The target was a YmgB/AriR family biofilm development regulator from Erwiniaceae, possibly a single domain of it: MPQTRVGPALQNYLDSPDEQYATEAAIIGSIVRKLVATTGHVNNRAIILALVNELESKNNPIHQDVLRNCLQIVVGHTPDENN

The starting binder was an antibody Fv: VH: QVQLQQPGADLVRPGVSVKLSCKASGYTFTKYFMNWVKQRPGQGLEWIGMIIVKYDVTRLSQKFKDKATLTVDKSSSTAYMQLSSPTSEDSAVYYCARNTLENPELDYWGQGTLVTVSA VL: DIVLTQSPASLTVSLGQRATISCRASKSVSDGGDSWLEWYQQKPGQPPKLLIYRASSLQSGIPARFSGSGSRTDFTLTINPVEADDVATYYCQQSENTAATFGGGTKLEIK

Computed backbone of the complex, before any changes:
């Protein structure tokens, strides 16, 4: 079977995100779905690379603070600082 | 030439926070991640965490979550690690070392700062 | 969390012989075609020095008598032939999950 989920810790977060990070969870979910659709695989390294590419885009409509938060969530199980 | 310059030693009183520096030269600072590694005398290497320099995004190992804070000053190409509430357990050599996402090997290291927390 | 277990903890060999150091990961550190495992050499009073990256790639400037092999969970650093300059502690390190988890180290000595 193709891998259609990130690791368990990130997937659990994306299934039940903190309310204040609902937008970030949705963006990460969109990236995961795009990666699955285009390559058939997803891992945290690929998600991080996709987020960095979004941050580097000159015409990115997503606010950089939101993308930075997405990157923080994926990179290390943070910023869920109240878990 | 790539260099990561660290002060050789820092003597610290218990409970007084200390901020260690790592000045980078010879490469584009914002293209790299900076990692911090602890080594107590006669013991092995322990990863503290890393910072994605360009975006100020950090990851700390669980053990150091409430002990260390990683920051950068992009204008001076300097990475910092602050140790809060030091105890004798924090006496060690602290290294900085760089990598990237695509090349995660730690190819250049600082010489290390020996932190001694006075009893 | 990935735990790396190195063996042996110390190793004594004669000059000119082969030294073999093992690193075992608690979870696979391989992803796609890459194995995200590094080897470092550390001499007293010095920072670690990168020897091998991605399990088997030799870092620039490192002598060809150093080699790495293995995949998934079982990895080996080989030094052949061992020279006097190789007296050091050797560490494996995984980089698969954006952390830099280290093994416990192996001291190499020459008899």
């Amino acid at each position: 079977m193709p891998q259609t989920r990130v690791g368990p810790a990130l997937q659990n977060y994306l299934d039940s995100p903190d309310e204040q990070y609902a937008t970030e969870a949705a963006i990460i979910g969109s990236i995961v779905r795009k990666l699955v659709a285009t390559t058939g695989h997803v891992n945290n390294r690929a998600i991080i690379l996709a987020l960095v590419n979004e941050l580097e885009s000159k015409n990115n409509p997503i606010h950089q603070d939101v993308l930075r938060n997405c990157l923080q969530i994926v990179v290390g199980h943070t910023p869920d600082e109240n878990n | 030439q790539v260099q990561l310059q660290q002060p050789g030693a820092d003597l610290v009183r218990p409970g007084v926070s200390v901020k260690l520096s790592c000045k980078a030269s010879g490469y584009t600072f914002t293209k790299y991640f900076m990692n911090w590694v602890k080594q107590r005398p006669g013991q092995g290497l322990e990863w503290i965490g890393m910072i994605i320099v360009k975006y100020d995004v950090t990851r700390l190992s669980q053990k150091f979550k409430d002990k260390a804070t990683l920051t950068v000053d992009k204008s001076s190409s300097t990475a910092y690690m602050q140790l809060s509430s030091p105890t004798s357990e924090d006496s060690a050599v602290y290294y900085c070392a760089r990598n990237t996402l695509e090349n995660p090997e730690l190819d250049y290291w600082g010489q290390g700062t020996l932190v001694t927390v006075s009893a | 969390d990935i735990v790396l277990t190195q063996s042996p903890a110390s190793l004594t060999v004669s000059l000119g012989q082969r030294a073999t150091i093992s690193c075992r990961a608690s979870k696979s550190v391989s992803d796609g075609g890459d194995s995200w495992l590094e080897w470092y050499q550390q001499k007293p009073g010095q920072p670690p020095k990168l020897l091998i990256y991605r399990a088997s790639s030799l870092q620039s400037g490192i002598p060809a008598r150093f080699s790495g092999s293995g995949s998934r969970t079982d990895f080996t650093l080989t030094i052949n032939p061992v020279e006097a300059d190789d007296v050091a502690t050797y560490y494996c390190q995984q980089s698969e999950n954006t952390a830099a988890t280290f093994g416990g180290g192996t001291k190499l000595e020459i008899k």

Numbering is sequential along each chain. Binder residues are marked VH or VL, and unmarked residues belong to the target. All structures, and every gain or loss of binding, were computed rather than measured.

The site was largely helical. CDR-H2 lay against Leu55, Leu71, Gln72 and Val75, with VH Lys54 and VH Tyr55 bonding to Glu56. CDR-H3 and the light chain gathered around Arg45.

## Variant 1

The first swaps were VH D56G/L101I/P104R. VH Asp56 had no steady contact, VH Leu101 touched Arg45, Ile48 and Leu49, and VH Pro104 grazed Arg45. Relative to the starting design, the swaps greatly weakened the predicted association. No reliable pose emerged. Glycine may have loosened CDR-H2, but its effect was not isolated.

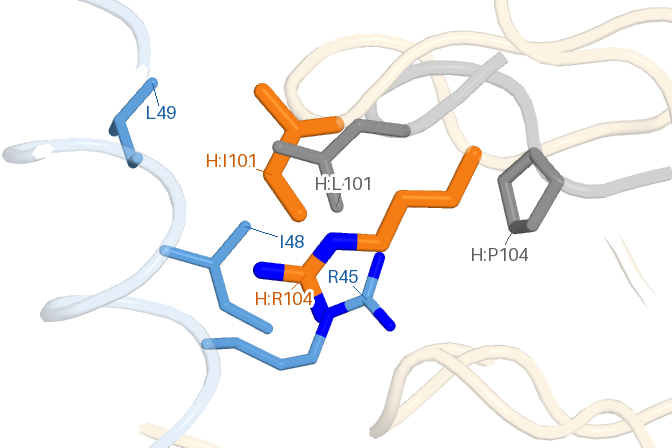
VH L101I/P104R near Arg45, Ile48 and Leu49, with old side chains gray, new ones orange and target residues blue. The close-ups each come from a single predicted structure, whose polar contacts are dashed; the discussion ignores those that don't recur across predictions.

## Variant 2

VH V57N/R59S and VL S95Y came next. VH Val57 lay against Leu71, Gln72 and Val75, VH Arg59 against Val75, and VL Ser95 had a backbone hydrogen bond to Arg45. This variant was predicted to bind far worse, and its placement was uncertain. Putting polar groups against a mostly hydrophobic patch was one plausible cost.

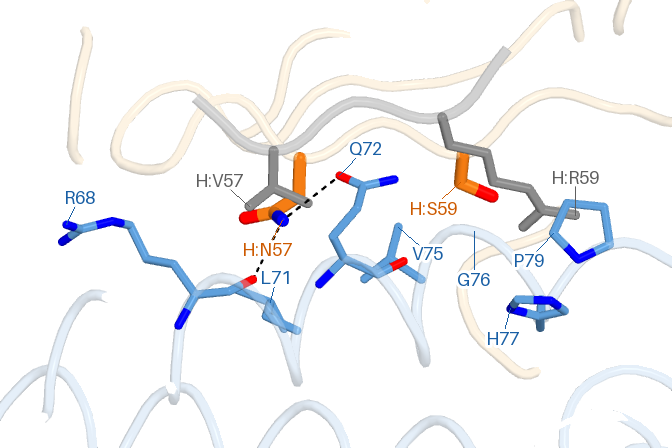
VH V57N/R59S beside Leu71, Gln72 and Val75.

## Variant 3

In VH F33T/P104R with VL N97S, only VH Pro104 had touched the target, brushing Arg45. The computed verdict was a large improvement, and this became the working design.

VH Arg104 rested against Arg45 despite their like charges, as flat guanidinium groups sometimes can. VL Ser97 and VL Ile2 reached Pro79, and VH Arg59 hydrogen-bonded to the Thr78 backbone. VH Glu102 took over the backbone bond to Arg45 from VH Leu101, while VH Thr33 made no steady contact. A fuller grip on the Thr78–Pro79 loop may have helped, though no single swap could be credited.

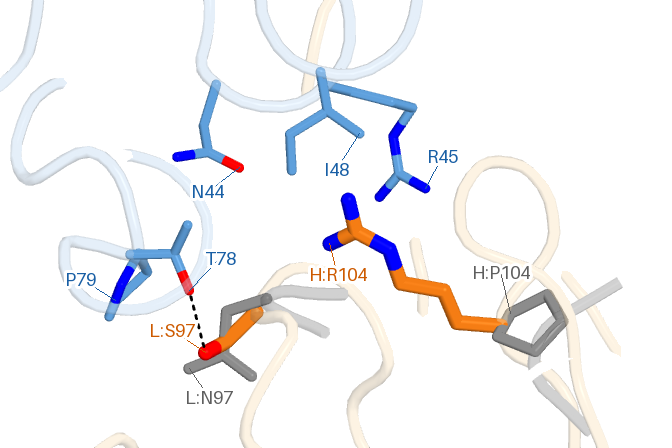
VL N97S and VH P104R with Arg45, Thr78 and Pro79.

## Variant 4

VH R59S/E102Y was combined with VL S97R. VH Arg59 had bonded to the backbone of Val75 and Thr78, VH Glu102 touched Arg45 and Leu49, and VL Ser97 met Pro79. Relative to the working design, the modelled association weakened sharply. The pose shifted: VH Tyr102 kept its predecessor's contacts, but VH Ser59 was apparently too short to make those bonds, and VL Arg97 merely grazed Asp80.

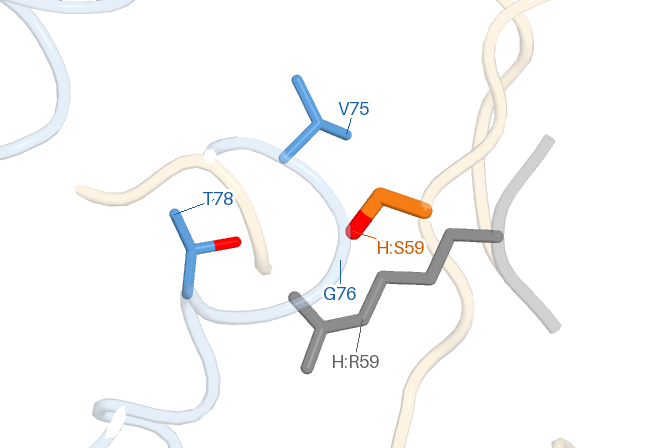
VH R59S beside Val75, Gly76 and Thr78.

## Variant 5

VH R59Y with VL D31A/E96D replaced the same arginine, VL Asp31, which hydrogen-bonded to Asn43, and VL Glu96, which sat near the like-charged Asp80. The interface was predicted to bind much worse. In a shifted pose, VH Tyr59 lay against Val75 and Thr78 without bonding, VL Ala31 lost Asn43, and VL Asp96 made only faint contacts. Packing seemed a poor substitute for hydrogen bonds.

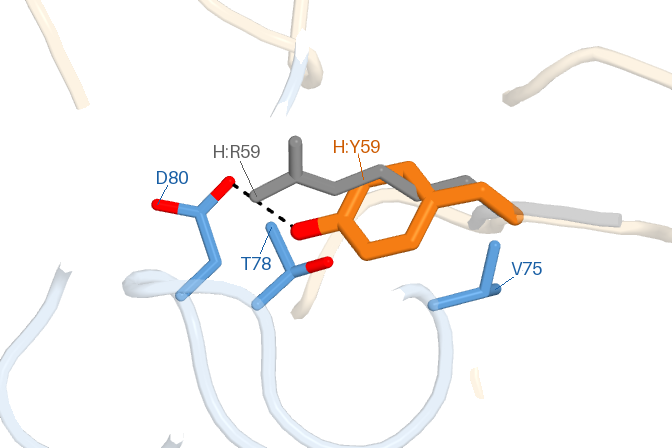
VH R59Y near Val75, Thr78 and Asp80, with the old binder laid onto the new pose.

## Variant 6

VH V57L/L101Y and VL T98F enlarged three side chains. VH Val57 nestled among Arg68, Leu71, Gln72 and Val75, VH Leu101 touched Ile48, and VL Thr98 hydrogen-bonded to Thr78 and the Val75 backbone. The predicted result was severe impairment, with no dependable pose. Crowding was a possible cause, and phenylalanine also lacked threonine's hydroxyl.

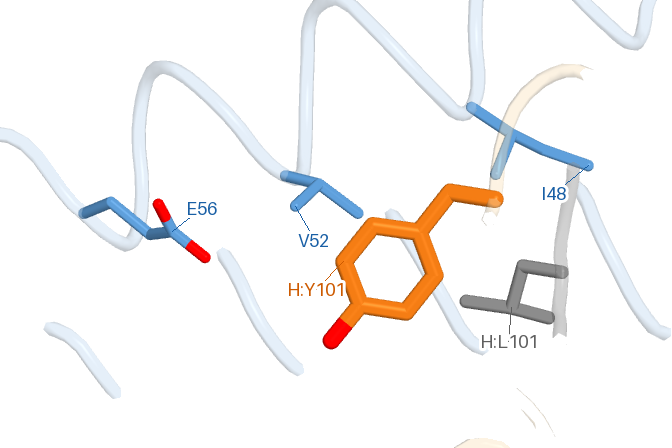
VH L101Y near Ile48, Val52 and Glu56.

## Variant 7

VH V57H alone altered the valine seated against Arg68, Leu71, Gln72 and Val75. This swap greatly weakened the predicted association, and the complex could not be modelled with confidence. The larger, polar imidazole probably fitted poorly in a space suited to a compact hydrophobe.

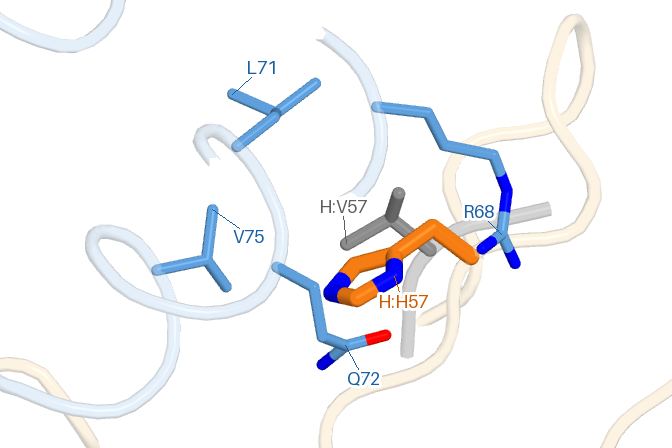
VH V57H laid onto the working design's pose, among Arg68, Leu71, Gln72 and Val75.

## Variant 8

VH R104Q and VL W36S/T98Y replaced two residues that lay against Arg45, plus the threonine bonded to Val75 and Thr78. The variant was expected to bind far worse. The binder moved, VH Gln104 only brushed Arg45, VL Ser36 lost steady contact, and VL Tyr98 met Ile48 instead. Uncovering Arg45 and losing the threonine's bonds could both have contributed.

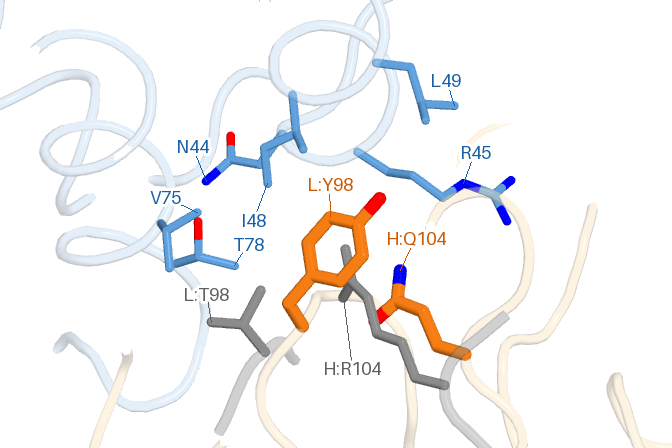
VL T98Y and VH R104Q with Arg45, Ile48, Val75 and Thr78.

## Variant 9

VH I52L/Y55Q/D56N remodelled CDR-H2. VH Ile52 had touched Leu71, VH Tyr55 lay on Leu55 and Leu71 while bonding to Glu56, and VH Asp56 had a backbone bond to Arg68. The computed verdict was marked impairment. VH Gln55 still met both leucines but lost Glu56, VH Leu52 scarcely reached Leu71, and VH Asn56 had no steady partner. A new salt bridge from VH Arg59 to Asp80 apparently did not compensate.

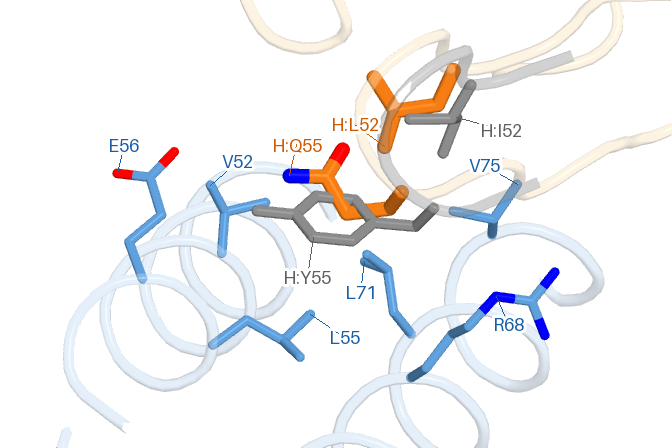
VH Y55Q/I52L near Leu55, Glu56, Arg68 and Leu71.

## Variant 10

VH R104P restored the original proline, alongside VL E96F/S97G. The outgoing residues had lain by Arg45, Asp80 and Pro79, respectively. Relative to the working design, the predicted association weakened. VL Phe96 gained a backbone bond to Arg45, but VH Pro104 and VL Gly97 hardly met the target. Thinner packing around Arg45 and Pro79 may have been responsible.

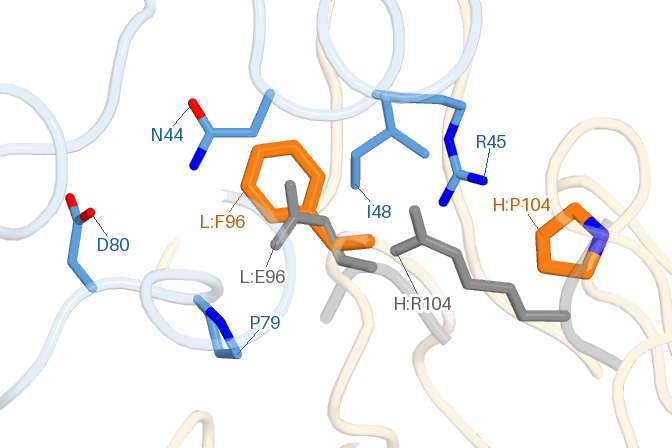
VL E96F and VH R104P with Arg45, Pro79 and Asp80.

## Variant 11

VL T98R alone replaced the threonine bonded to Val75 and Thr78. The interface was predicted to bind far worse, and no trustworthy pose was found. Arginine can donate hydrogen bonds, but it was probably too long to make these, and its charge may have come unfavorably close to Arg45.

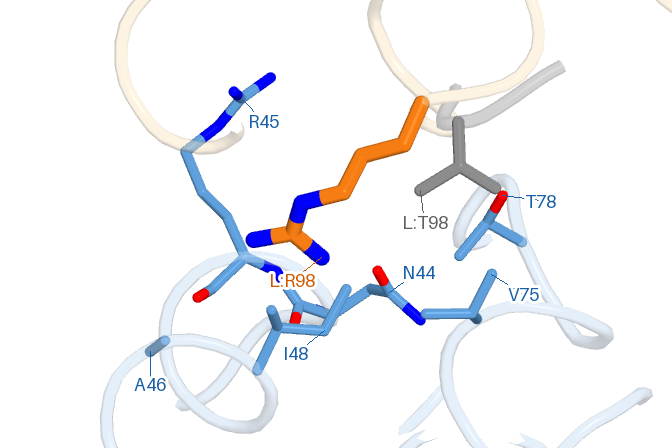
VL T98R laid onto the working design's pose, near Arg45, Val75 and Thr78.

## Variant 12

VH V57T/R59D/R104N changed the valine against Leu71 and Val75, the arginine bonded to the Val75 and Thr78 backbone, and the arginine against Arg45. The prediction was a large impairment, without a settled pose. The swaps could not be separated, but aspartate cannot donate hydrogen bonds to backbone carbonyls as arginine can.

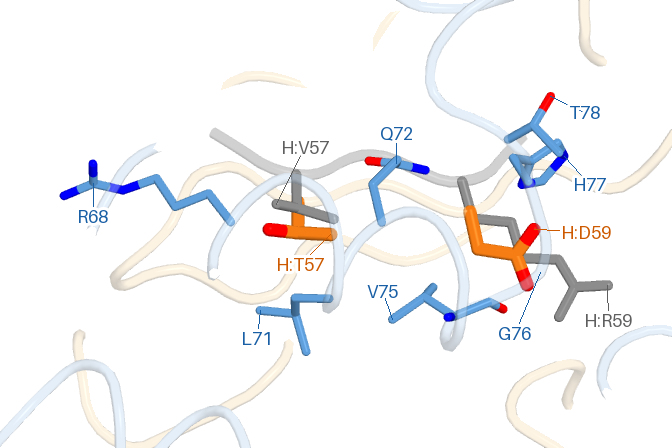
VH V57T/R59D beside Leu71, Val75 and Thr78.

## Variant 13

VL S97W alone replaced the serine resting on Pro79. It greatly weakened the modelled association. Tryptophan still met Pro79, but the pose shifted, parting VH Arg59 from Gly76 and VL Ile2 from Pro79, and loosening VL Asp31 against Asn43. The indole probably needed more room than was available.

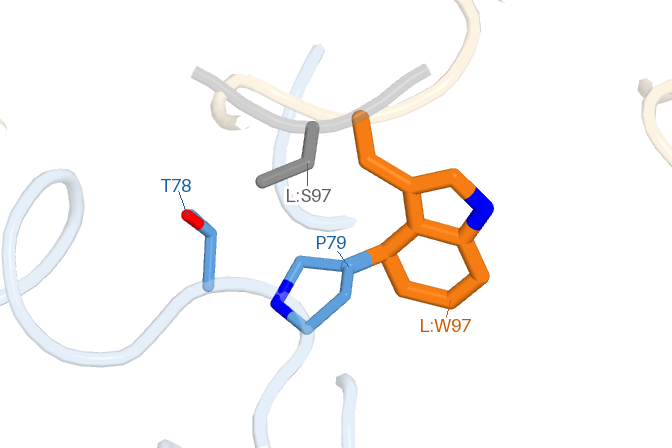
VL S97W beside Thr78 and Pro79.

## Variant 14

VH L101I alone changed the leucine lying against Ile48. The variant was predicted to bind better and became the working design. VH Ile101 only grazed Ile48 and Val52, and several contacts elsewhere lapsed, so its own packing did not explain the gain. In this model, however, VL Glu96 formed a salt bridge with Arg45, and VL Ser97 hydrogen-bonded to Thr78 and Asp80. The same swap had appeared in variant 1, a reminder that a combination says little about each member.

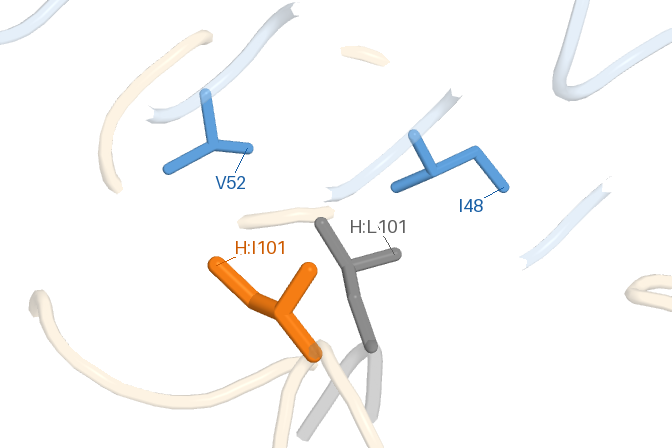
VH L101I near Ile48 and Val52.

## Variant 15

VH T58F was joined by VL D31F/W36N. VH Thr58 had a backbone bond to Gln72, VL Asp31 bonded to Asn43, and VL Trp36 covered Arg45. The computed verdict was impairment. VH Phe58 added packing on Gln72, and VL Phe31 spread over Gln3, Arg5 and His41 to Asn43. But VL Asn36 scarcely reached Arg45, which also lost its bonds to VL Ser95 and VL Glu96. Those losses seemed to outweigh the added surface.

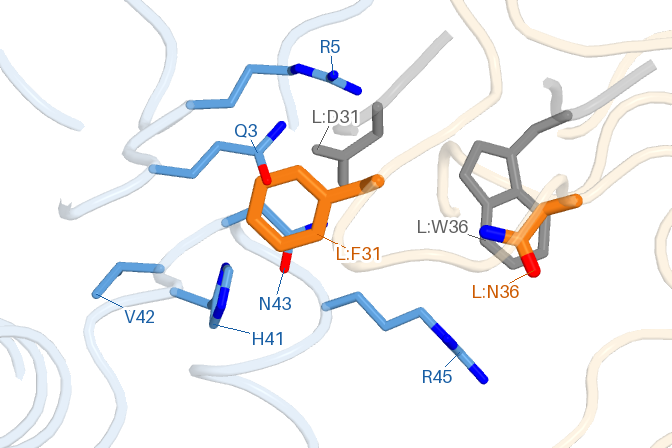
VL D31F/W36N with Gln3, Arg5, His41, Val42, Asn43 and Arg45.

## Variant 16

VL D31N/E96Q/S97H replaced the residues bonded to Asn43, to Arg45, and to Thr78 and Asp80, respectively. Relative to the working design, the predicted association weakened greatly. VL Asn31 kept its hydrogen bond, but VL Gln96 lost the salt bridge, VL His97 engaged Glu81 instead, and VL Thr98 left Val75. CDR-L3 appeared to have traded its anchors for less useful contacts near the target's C-terminus.

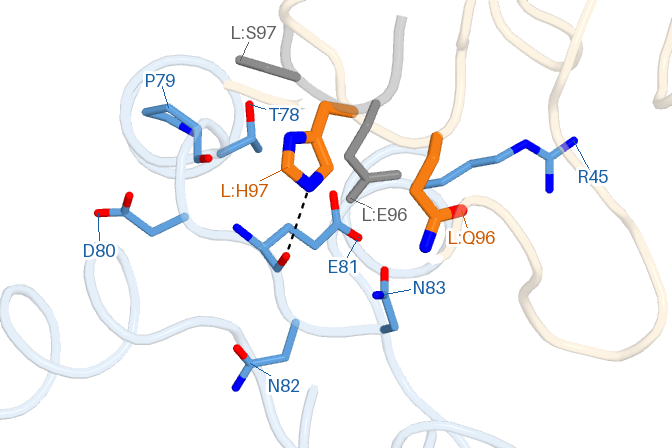
VL S97H/E96Q with Arg45 and the stretch from Thr78 to Asn83.

## The resulting design

The best design overall was variant 14, which carried VH F33T/L101I/P104R and VL N97S. It had a confidently modelled interface and was predicted to bind far better than the start.

Its sequence was: VH: QVQLQQPGADLVRPGVSVKLSCKASGYTFTKYTMNWVKQRPGQGLEWIGMIIVKYDVTRLSQKFKDKATLTVDKSSSTAYMQLSSPTSEDSAVYYCARNTIENRELDYWGQGTLVTVSA VL: DIVLTQSPASLTVSLGQRATISCRASKSVSDGGDSWLEWYQQKPGQPPKLLIYRASSLQSGIPARFSGSGSRTDFTLTINPVEADDVATYYCQQSESTAATFGGGTKLEIK

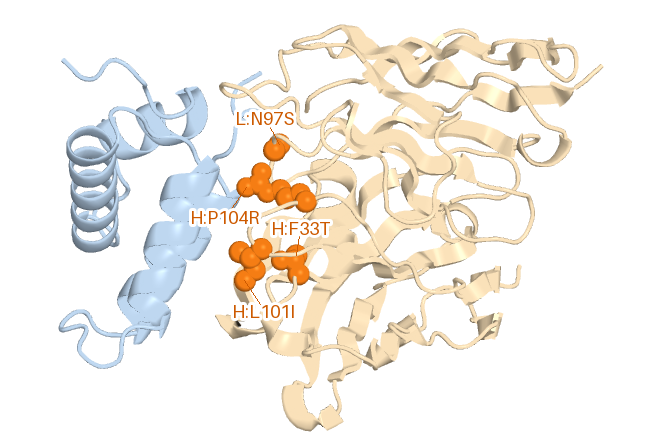
The final complex, with the target pale blue, the binder pale orange and the changed side chains as orange spheres.

On the helical face, the predictions favored a compact hydrophobe at VH 57 against Leu71 and Val75, with tyrosine at VH 55 and lysine at VH 54 engaging Glu56. Around Arg45 they favored tryptophan at VL 36, arginine at VH 104 and glutamate at VL 96, with VL Asp31 holding Asn43 and isoleucine preferred to leucine at VH 101. The stretch from Val75 to Asp80 was best met by hydrogen-bond donors: a long arginine at VH 59, and small hydroxyl side chains at VL 97 and VL 98.

Single swaps gave the clearest warnings, against larger side chains at VH 57, VL 97 and VL 98. Combined swaps suggested, less firmly, that a binder should also avoid uncovering Arg45 or giving up hydrogen bonds for extra aromatic surface.